The target was D,D-heptose 1,7-bisphosphate phosphatase from Aquabacterium.

Target sequence: MARASVATSSTSVCQKTSSVPSGNCRCFAGDMARPLIILDRDGVVNHDSPLYVRSAEAWTPIDGAIEAIATMCRAGYDVVIATNQAGVAKGLIPVAELDQMHRKLEALVDAAGGQIARIYDCRHHPDHGCGCRKPQPGMLLKACLDFDQRPEAVCFVGDALTDMVAAARAGCQPVLVLTGKGQATQALAEFDPTIPVLGSLAEVPGWLARRGDATQRCPDIRTDGLRSCTPPPAPQ

Starting minibinder sequence: QQQDDDDNAPPSPEDYENMRKYLKYLKKNNPYLYDFLKSFIPGGDIDEDNLEKYDLPPRVQRMMRRHARDYAKEGLPAKQLQ

The two are predicted to dock like this:
């Protein structure tokens, strides 16, 4: 659903029948590809459990997490989830309960006025050797591909060392939150101290706003918010 | 489709030259992304000098063209990966 590029529009929405080129093909915020952010689930969006989160009833959002996701959506981000769910392969989490957890997450975000654009989950046993289970970068790279983003333009928000390593391997910007395992992760000798650290997912929208993402702006916009660019050719 | 000439036109010779340079850069500097892209190539190794022979999924081809173009203009940051 959210994989469509910003330029993918129906002919009824983007009427290019006129040849009046006043400020033509100026880049507006709505014309740019939406920025992407990737979030871990357990310990970032919802409270983690050392015994796995095994049911939708046990799945509980961390305070402020749902509103933070909605805020990022209102700020123009596509928000996706990348999560290891080995409990499925271990027979500890029924697939129906995992699906219910994700429907619960999606419903809560929808009610707050946001949308989860996609959930990537790795259900493989840790011994499987797949490329998608973090710290392997496969889910992050798949998300970047699906949303037409360079990995370097994408943040991955996690709470564990495996998240930081997966982000580095993908070429994404790792961000640590101190919920879940985050305090323990920050204390590890191998933790890279240059990684941004935030108290929780609730702090991420403000942090993103302070970063300023030049990749979402037309590089030629200086005074009027318009980009000087060549108009696109006629529709296919 | 909707994006300029990238969506519907085959890559130009310049596009293939840019993609070749980008892939050689990735092989050294981001082997995880290189291996991810290789997974779309039937039979294993990428022949960077003959990319036009591959029938890549259109989204993969577009990503490679765009990233290669950006690499040609801006360079990619050197990235030390684990």
């Amino acid at each position: 659903m959210a994989r469509a590029s910003v330029a993918t529009s129906s002919t009824s929405v983007c009427q290019k029948t006129s040849s009046v080129p006043s400020g033509n093909c100026r880049c507006f915020a709505g014309d740019m590809a939406r920025p992407l952010i990737i979030l871990d689930r357990d310990g970032v969006v919802n409270h983690d459990s050392p015994l796995y989160v095994r049911s939708a009833e046990a799945w509980t959002p961390i305070d402020g997490a749902i509103e933070a996701i909605a805020t990022m959506c209102r700020a123009g981000y596509d928000v996706v989830i990348a999560t290891n769910q080995a409990g499925v392969a271990k027979g500890l989490i029924p697939v129906a309960e995992l699906d219910q957890m994700h429907r619960k997450l999606e419903a809560l975000v929808d009610a707050a006025g946001g949308q989860i654009a996609r959930i990537y989950d790795c259900r493989h046993h840790p011994d499987h050797g797949c490329g998608c289970r973090k710290p392997q970068p496969g889910m992050l790279l798949k998300a970047c591909l699906d949303f037409d983003q360079r990995p370097e333009a994408v943040c991955f928000v996690g709470d564990a060392l495996t998240d930081m390593v997966a982000a580095a391997r993908a070429g994404c910007q790792p961000v640590l939150v101190l919920t879940g395992k985050g305090q323990a992760t920050q204390a590890l000798a191998e933790f890279d101290p240059t990684i941004p650290v935030l108290g929780s997912l609730a702090e991420v929208p403000g942090w993103l706003a302070r970063r300023g993402d030049a990749t979402q702006r037309c590089p030629d916009i200086r005074t009027d918010g318009l980009r000087s660019c060549t108009p696109p050719p006629a529709p296919q | 489709q909707q994006q300029d000439d990238d969506d519907n036109a085959p890559p130009s010779p310049e596009d293939y030259e840019n993609m070749r340079k980008y892939l050689k850069y990735l092989k050294k500097n981001n082997p995880y992304l290189y291996d991810f892209l290789k997974s779309f190539i039937p039979g294993g190794d990428i022949d960077e000098d003959n990319l036009e022979k591959y029938d890549l999924p259109p989204r993969v081809q577009r990503m490679m063209r765009r990233h290669a173009r950006d690499y040609a203009k801006e360079g990619l940051p050197a990235k030390q990966l684990q």

All structures, and every judgement that binding rose, fell or held, were computed rather than measured.

N30H+F40T was called worse than the starting design in predicted binding. Binder N30, in a loop, had grazed target R169, A170 and G171, while F40 in the binder's helix 2 had rested against target L145. The variant could not be placed reliably. The short threonine may have covered L145 poorly, but neither substitution was tested alone.

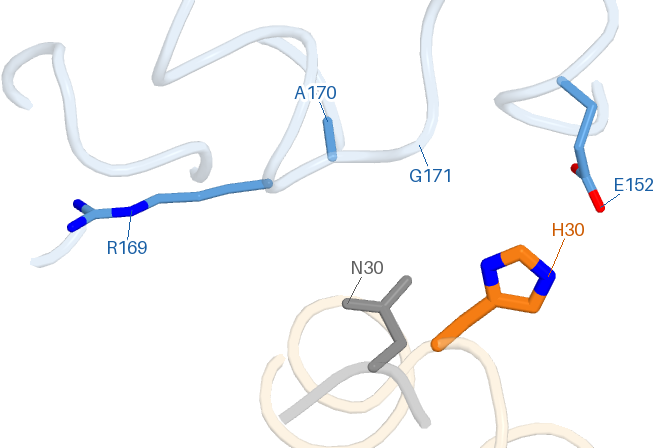
N30H near target E152, R169, A170 and G171, with the old side chain gray, the new one orange and target residues blue. The close-ups each come from a single predicted structure, whose polar contacts are dashed; some don't hold up in repeat predictions, and the text doesn't count them.

Predicted binding after L81Q remained comparable to that of the starting design, still the current lead. The binder's loop leucine had lain against target A168, whereas glutamine found no steady partner and the pose shifted. This hydrophobic contact appeared dispensable.

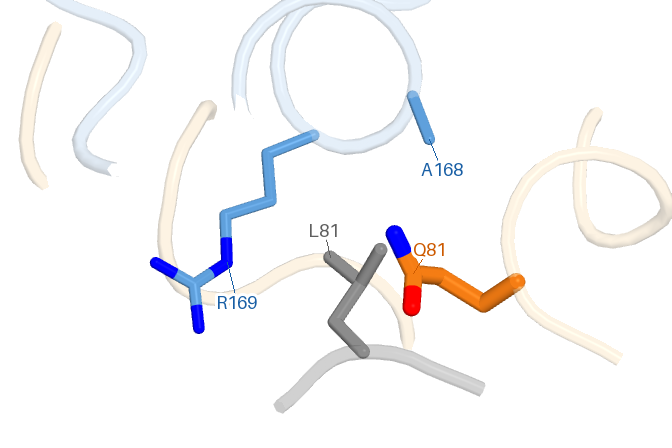
L81Q near target A168 and R169, with the old binder laid onto the new pose.

R66Y+L81E likely made a poorer binder than the current lead. Binder R66, in helix 3, had formed a salt bridge with target D148, and binder L81 had touched target A168; no dependable pose emerged for the variant. Since position 81 had tolerated glutamine, removal of the arginine's charge was the more plausible cause, although the new glutamate may have contributed.

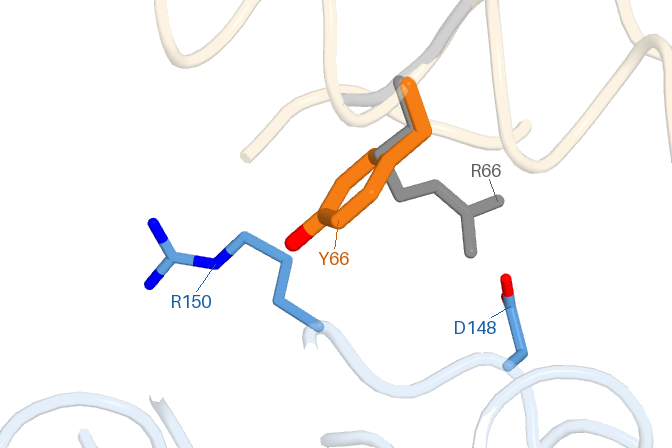
R66Y near target D148 and R150, with the variant laid onto the earlier design's pose.

For the M63F design, binding was expected to be far stronger than the current lead's. Methionine in the binder's helix 3 had contacted only target L145. In a shifted pose, phenylalanine kept that contact and also reached target D148 and Q149, suggesting that a broad, rigid ring fitted this surface better than a flexible chain. This design became the current lead.

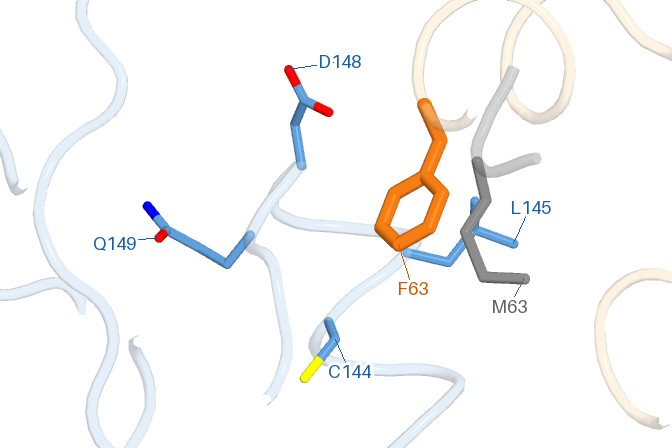
M63F beside target C144, L145, D148 and Q149.

The prediction for F36M+F63H was far worse binding. Binder F36, in helix 2, had spanned target L141, K142 and L145, but methionine reached only the leucines. Histidine at binder position 63 retained target L145 and gave up D148 and Q149. As the pose moved, binder R59 also left target L145, and binder H67 lost a hydrogen bond to the backbone of target D148. Both replacements covered less of the target, so either could have driven the decline.

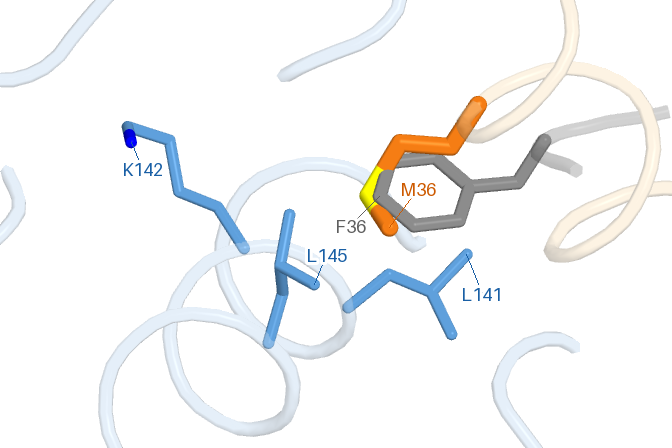
F36M beside target L141, K142 and L145.

Modelled binding improved after N8Q+Y32A+R59K. Binder position 8, in a loop, had no steady contact before or after. Binder Y32, in helix 2, had leaned on target P137 and R169 and hydrogen-bonded to the latter; alanine merely brushed these and L141. Binder K59, in helix 3, preserved the arginine's contact with target L145, its salt bridge with D146 and its proximity to the like-charged K142. The pose shifted, but the contacts did not explain the gain. All three substitutions were carried forward.

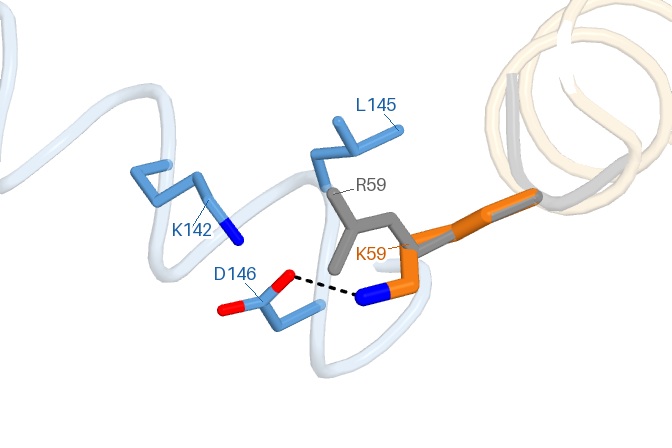
R59K near target K142, L145 and D146, with the old binder laid onto the new pose.

K59Y+V60Q+F63Y was predicted to give a far poorer binder than the current lead. All three binder residues had met target L145 from helix 3, with K59 also pairing with target D146 and F63 extending to target C144, D148 and Q149. The variant had no reliable placement. Removing the positive charge or bringing polar groups against the leucine could each have been costly.

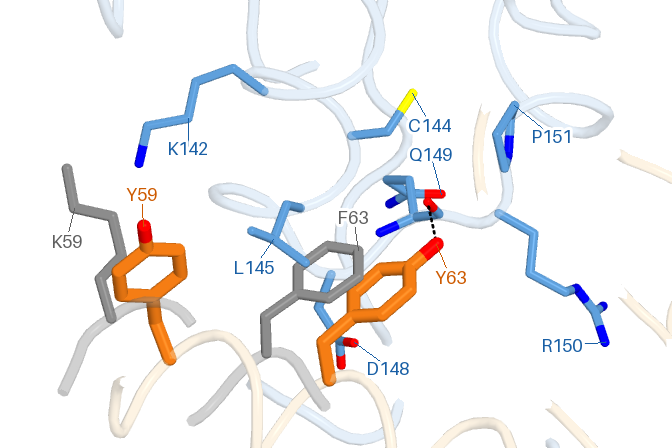
F63Y and K59Y near target K142, C144, L145, D148, Q149, R150 and P151.

For L33M+I46E+K73R, expected binding was on par with the current lead's. Despite a shift in pose, methionine in the binder's helix 2 lay against target L141 and P151 as leucine had, consistent with an exchange of similar hydrophobic side chains. Binder positions 46 and 73 had no lasting target contact in either form. The design was not retained.

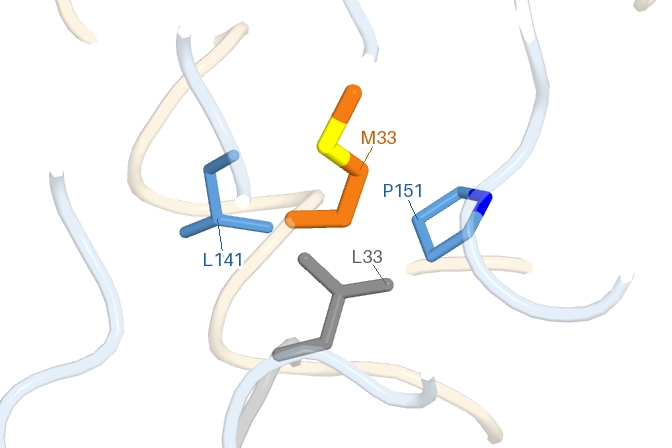
L33M beside target L141 and P151.

Q1L+D6Q+E74Y drew a computed call of no appreciable difference and was set aside. Binder loop positions 1 and 6 remained without steady partners. Binder E74, in helix 3, had made a salt bridge with target R150, which tyrosine did not engage. In the altered pose, binder L76 settled against that arginine, perhaps offsetting the loss.

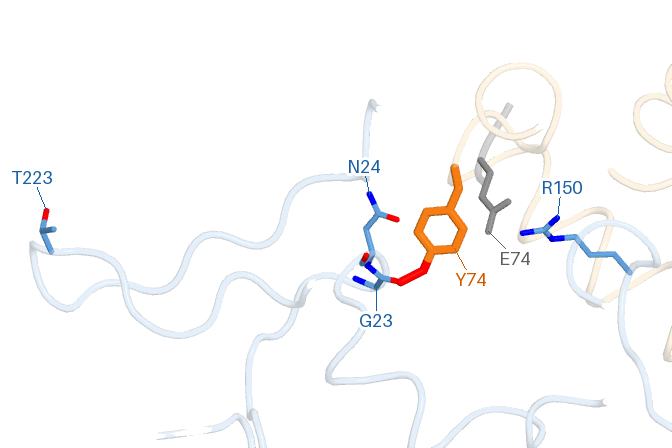
E74Y with target G23, N24, R150 and T223.

Predicted binding improved after L33M+F40E. Binder M33 again kept the contacts with target L141 and P151, and binder E40 lay against target L145 as phenylalanine had, presumably through its methylene groups. The pose shifted, and binder E74 lost its salt bridge with target R150. The earlier neutral design containing L33M pointed toward F40E, but neither substitution was isolated and the contacts offered no clear reason for the gain. Both entered the current lead.

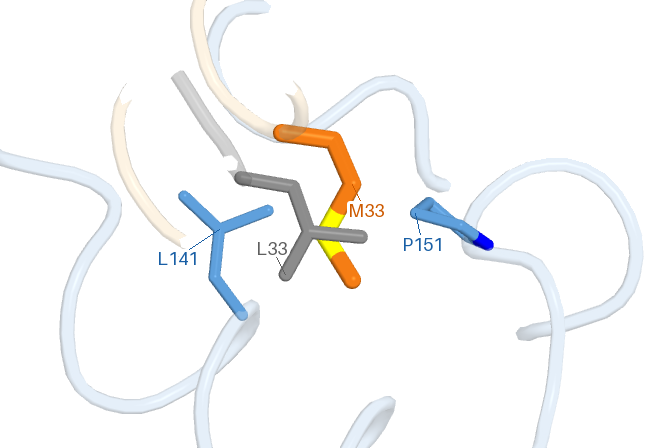
L33M beside target L141 and P151.

F36Y+F63M+K73R likely produced a far poorer binder, for which no trustworthy pose was computed. Binder F36 had covered target L141, K142 and L145, binder F63 had covered target L145, D148 and Q149, and binder K73 had lacked a steady partner. Reversing the favorable M63F substitution probably accounted for much of the loss, although a hydroxyl at position 36 may also have been unwelcome near the target's leucines.

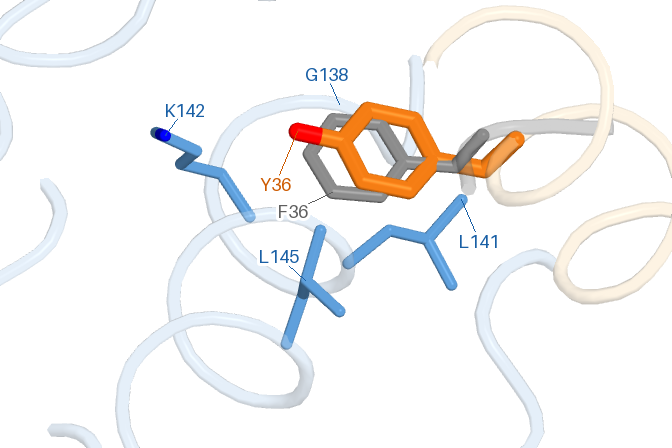
F36Y near target G138, L141, K142 and L145.

For D4E+L37I+F63Q, binding was expected to be far weaker than the current lead's. Binder D4 had made no stable contact from its loop, and binder L37 had only skimmed target L145 from helix 2. The variant could not be positioned with confidence. Loss of the F63 ring from target L145, D148 and Q149 was the likeliest cause, though the accompanying substitutions could not be excluded.

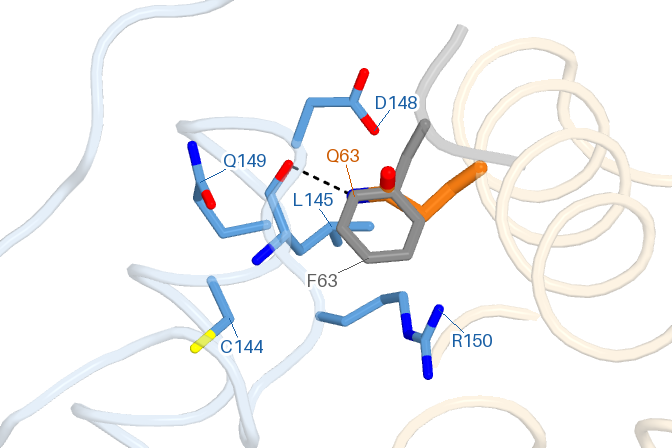
F63Q near target C144, L145, D148, Q149 and R150.

R66M was called worse in predicted binding. The binder's arginine had touched target A33 and held target D148 through both a salt bridge and a backbone hydrogen bond. Methionine simply rested on D148, and in the shifted pose binder H67 also lost a hydrogen bond to that residue. This single substitution suggested that nonpolar contact could not replace a charged hydrogen-bond donor beside the aspartate.

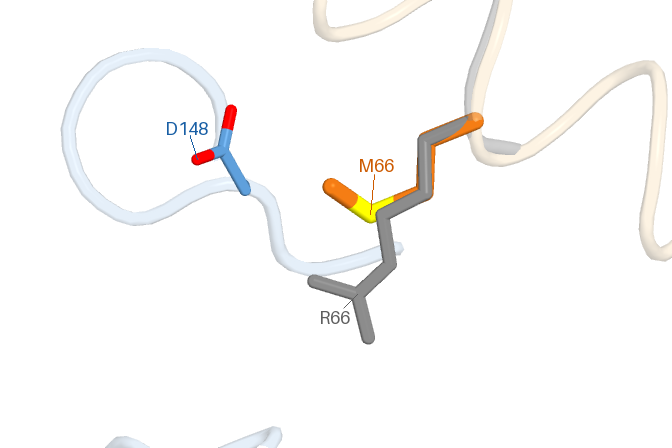
R66M beside target D148, with the old binder laid onto the new pose.

Modelled binding after D35E+K38R+D70E remained comparable, leaving the current lead unchanged. Binder positions 35 and 38, in helix 2, engaged nothing steadily before or after. In helix 3, binder D70 had lacked a partner in the current lead, whereas the longer glutamate formed a salt bridge with target R150 as the pose moved. The bridge brought no evident benefit, possibly because water competes well for such charges.

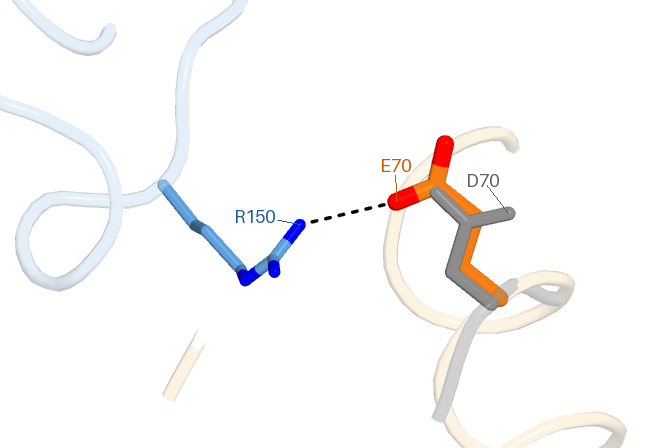
D70E beside target R150, with the old binder laid onto the new pose.

K38R+E52D gave a binder predicted to be on par with the current lead and was not kept. Both substitutions preserved charge, in helix 2 and a loop respectively. Although the pose shifted, neither position held a target contact in either design.

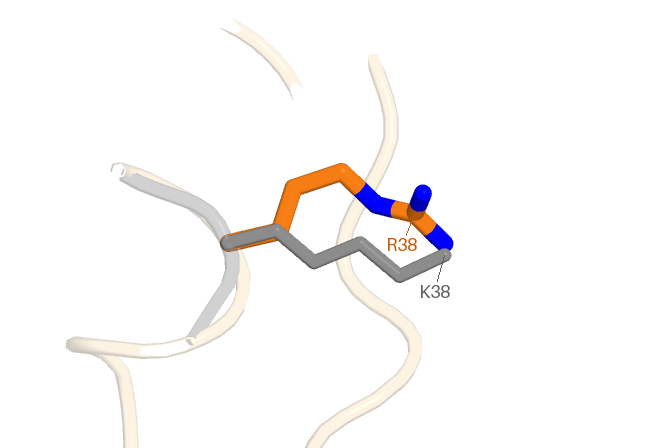
K38R with the old binder laid onto the new pose and no target residue close enough to draw.

For the E40D design, expected binding was weaker than the current lead's. The binder's glutamate had lain along target L145, but aspartate, one methylene shorter, scarcely reached it in the shifted pose. With charge unchanged, the result implied that reach mattered here, in keeping with the contact made by phenylalanine and the poorer design containing threonine.

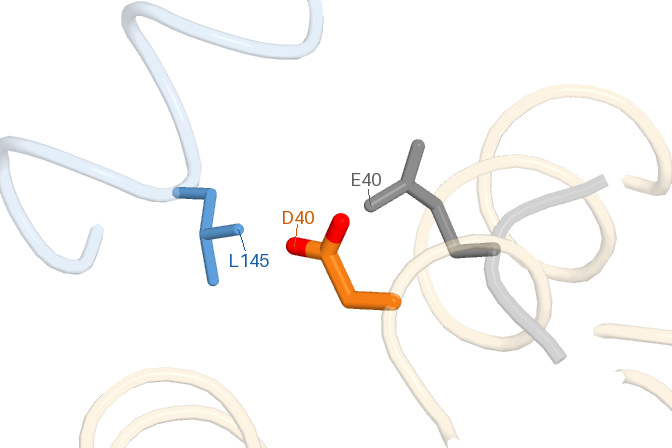
E40D beside target L145.

For D55E, the computed call was essentially no difference, and the current lead stood. The pose moved, but neither acidic side chain made a persistent target contact from this binder loop.

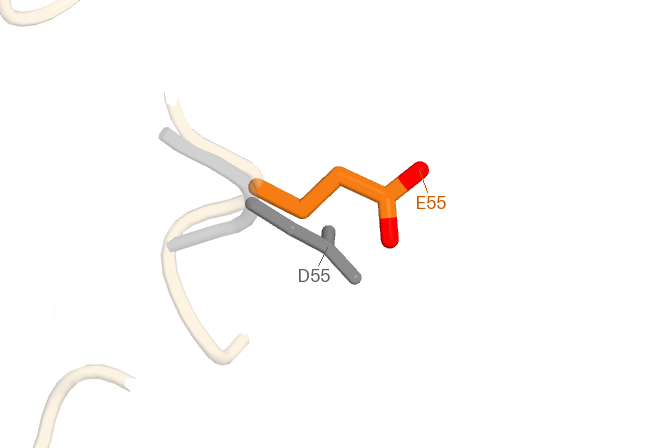
D55E with the old binder laid onto the new pose and no target residue close enough to draw.

The best design overall carried N8Q+Y32A+L33M+F40E+R59K+M63F. It was predicted to bind far better than the starting design, and its interface was modelled with confidence.

Final sequence: QQQDDDDQAPPSPEDYENMRKYLKYLKKNNPAMYDFLKSEIPGGDIDEDNLEKYDLPPKVQRFMRRHARDYAKEGLPAKQLQ

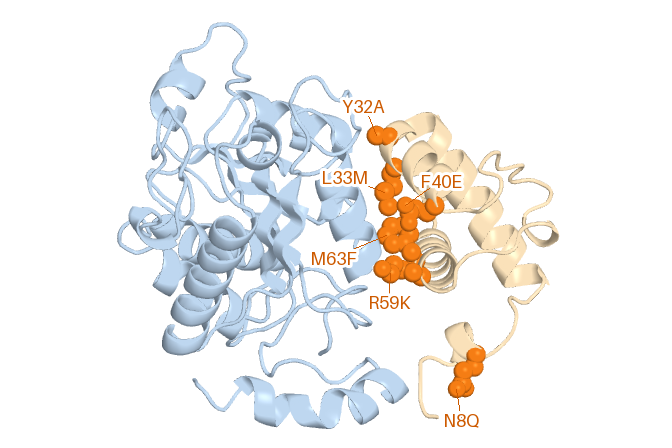
The final complex, with the target pale blue, the binder pale orange and side chains that differ from the start shown as orange spheres.

Taken together, the predictions favored a binder that covered target L141 and L145 from helices 2 and 3 and supplied polar partners for target D146 and D148. Phenylalanine at binder position 63 had the clearest support. Beside it, the favored design placed phenylalanine at 36, a hydrophobic side chain at 33 (methionine, though leucine made the same contacts) and, at 40, a glutamate long enough to reach target L145. Lysine or arginine at binder position 59 paired with target D146, while binder R66, joined by R62 and H67, engaged target D148.

The predictions argued against shortening binder E40 or making R66 nonpolar. Every design that replaced F63 or F36 fared far worse, although each carried several substitutions. Salt bridges to target R150, the contacts of binder Y32 and L81, and conservative substitutions away from the interface appeared to offer little.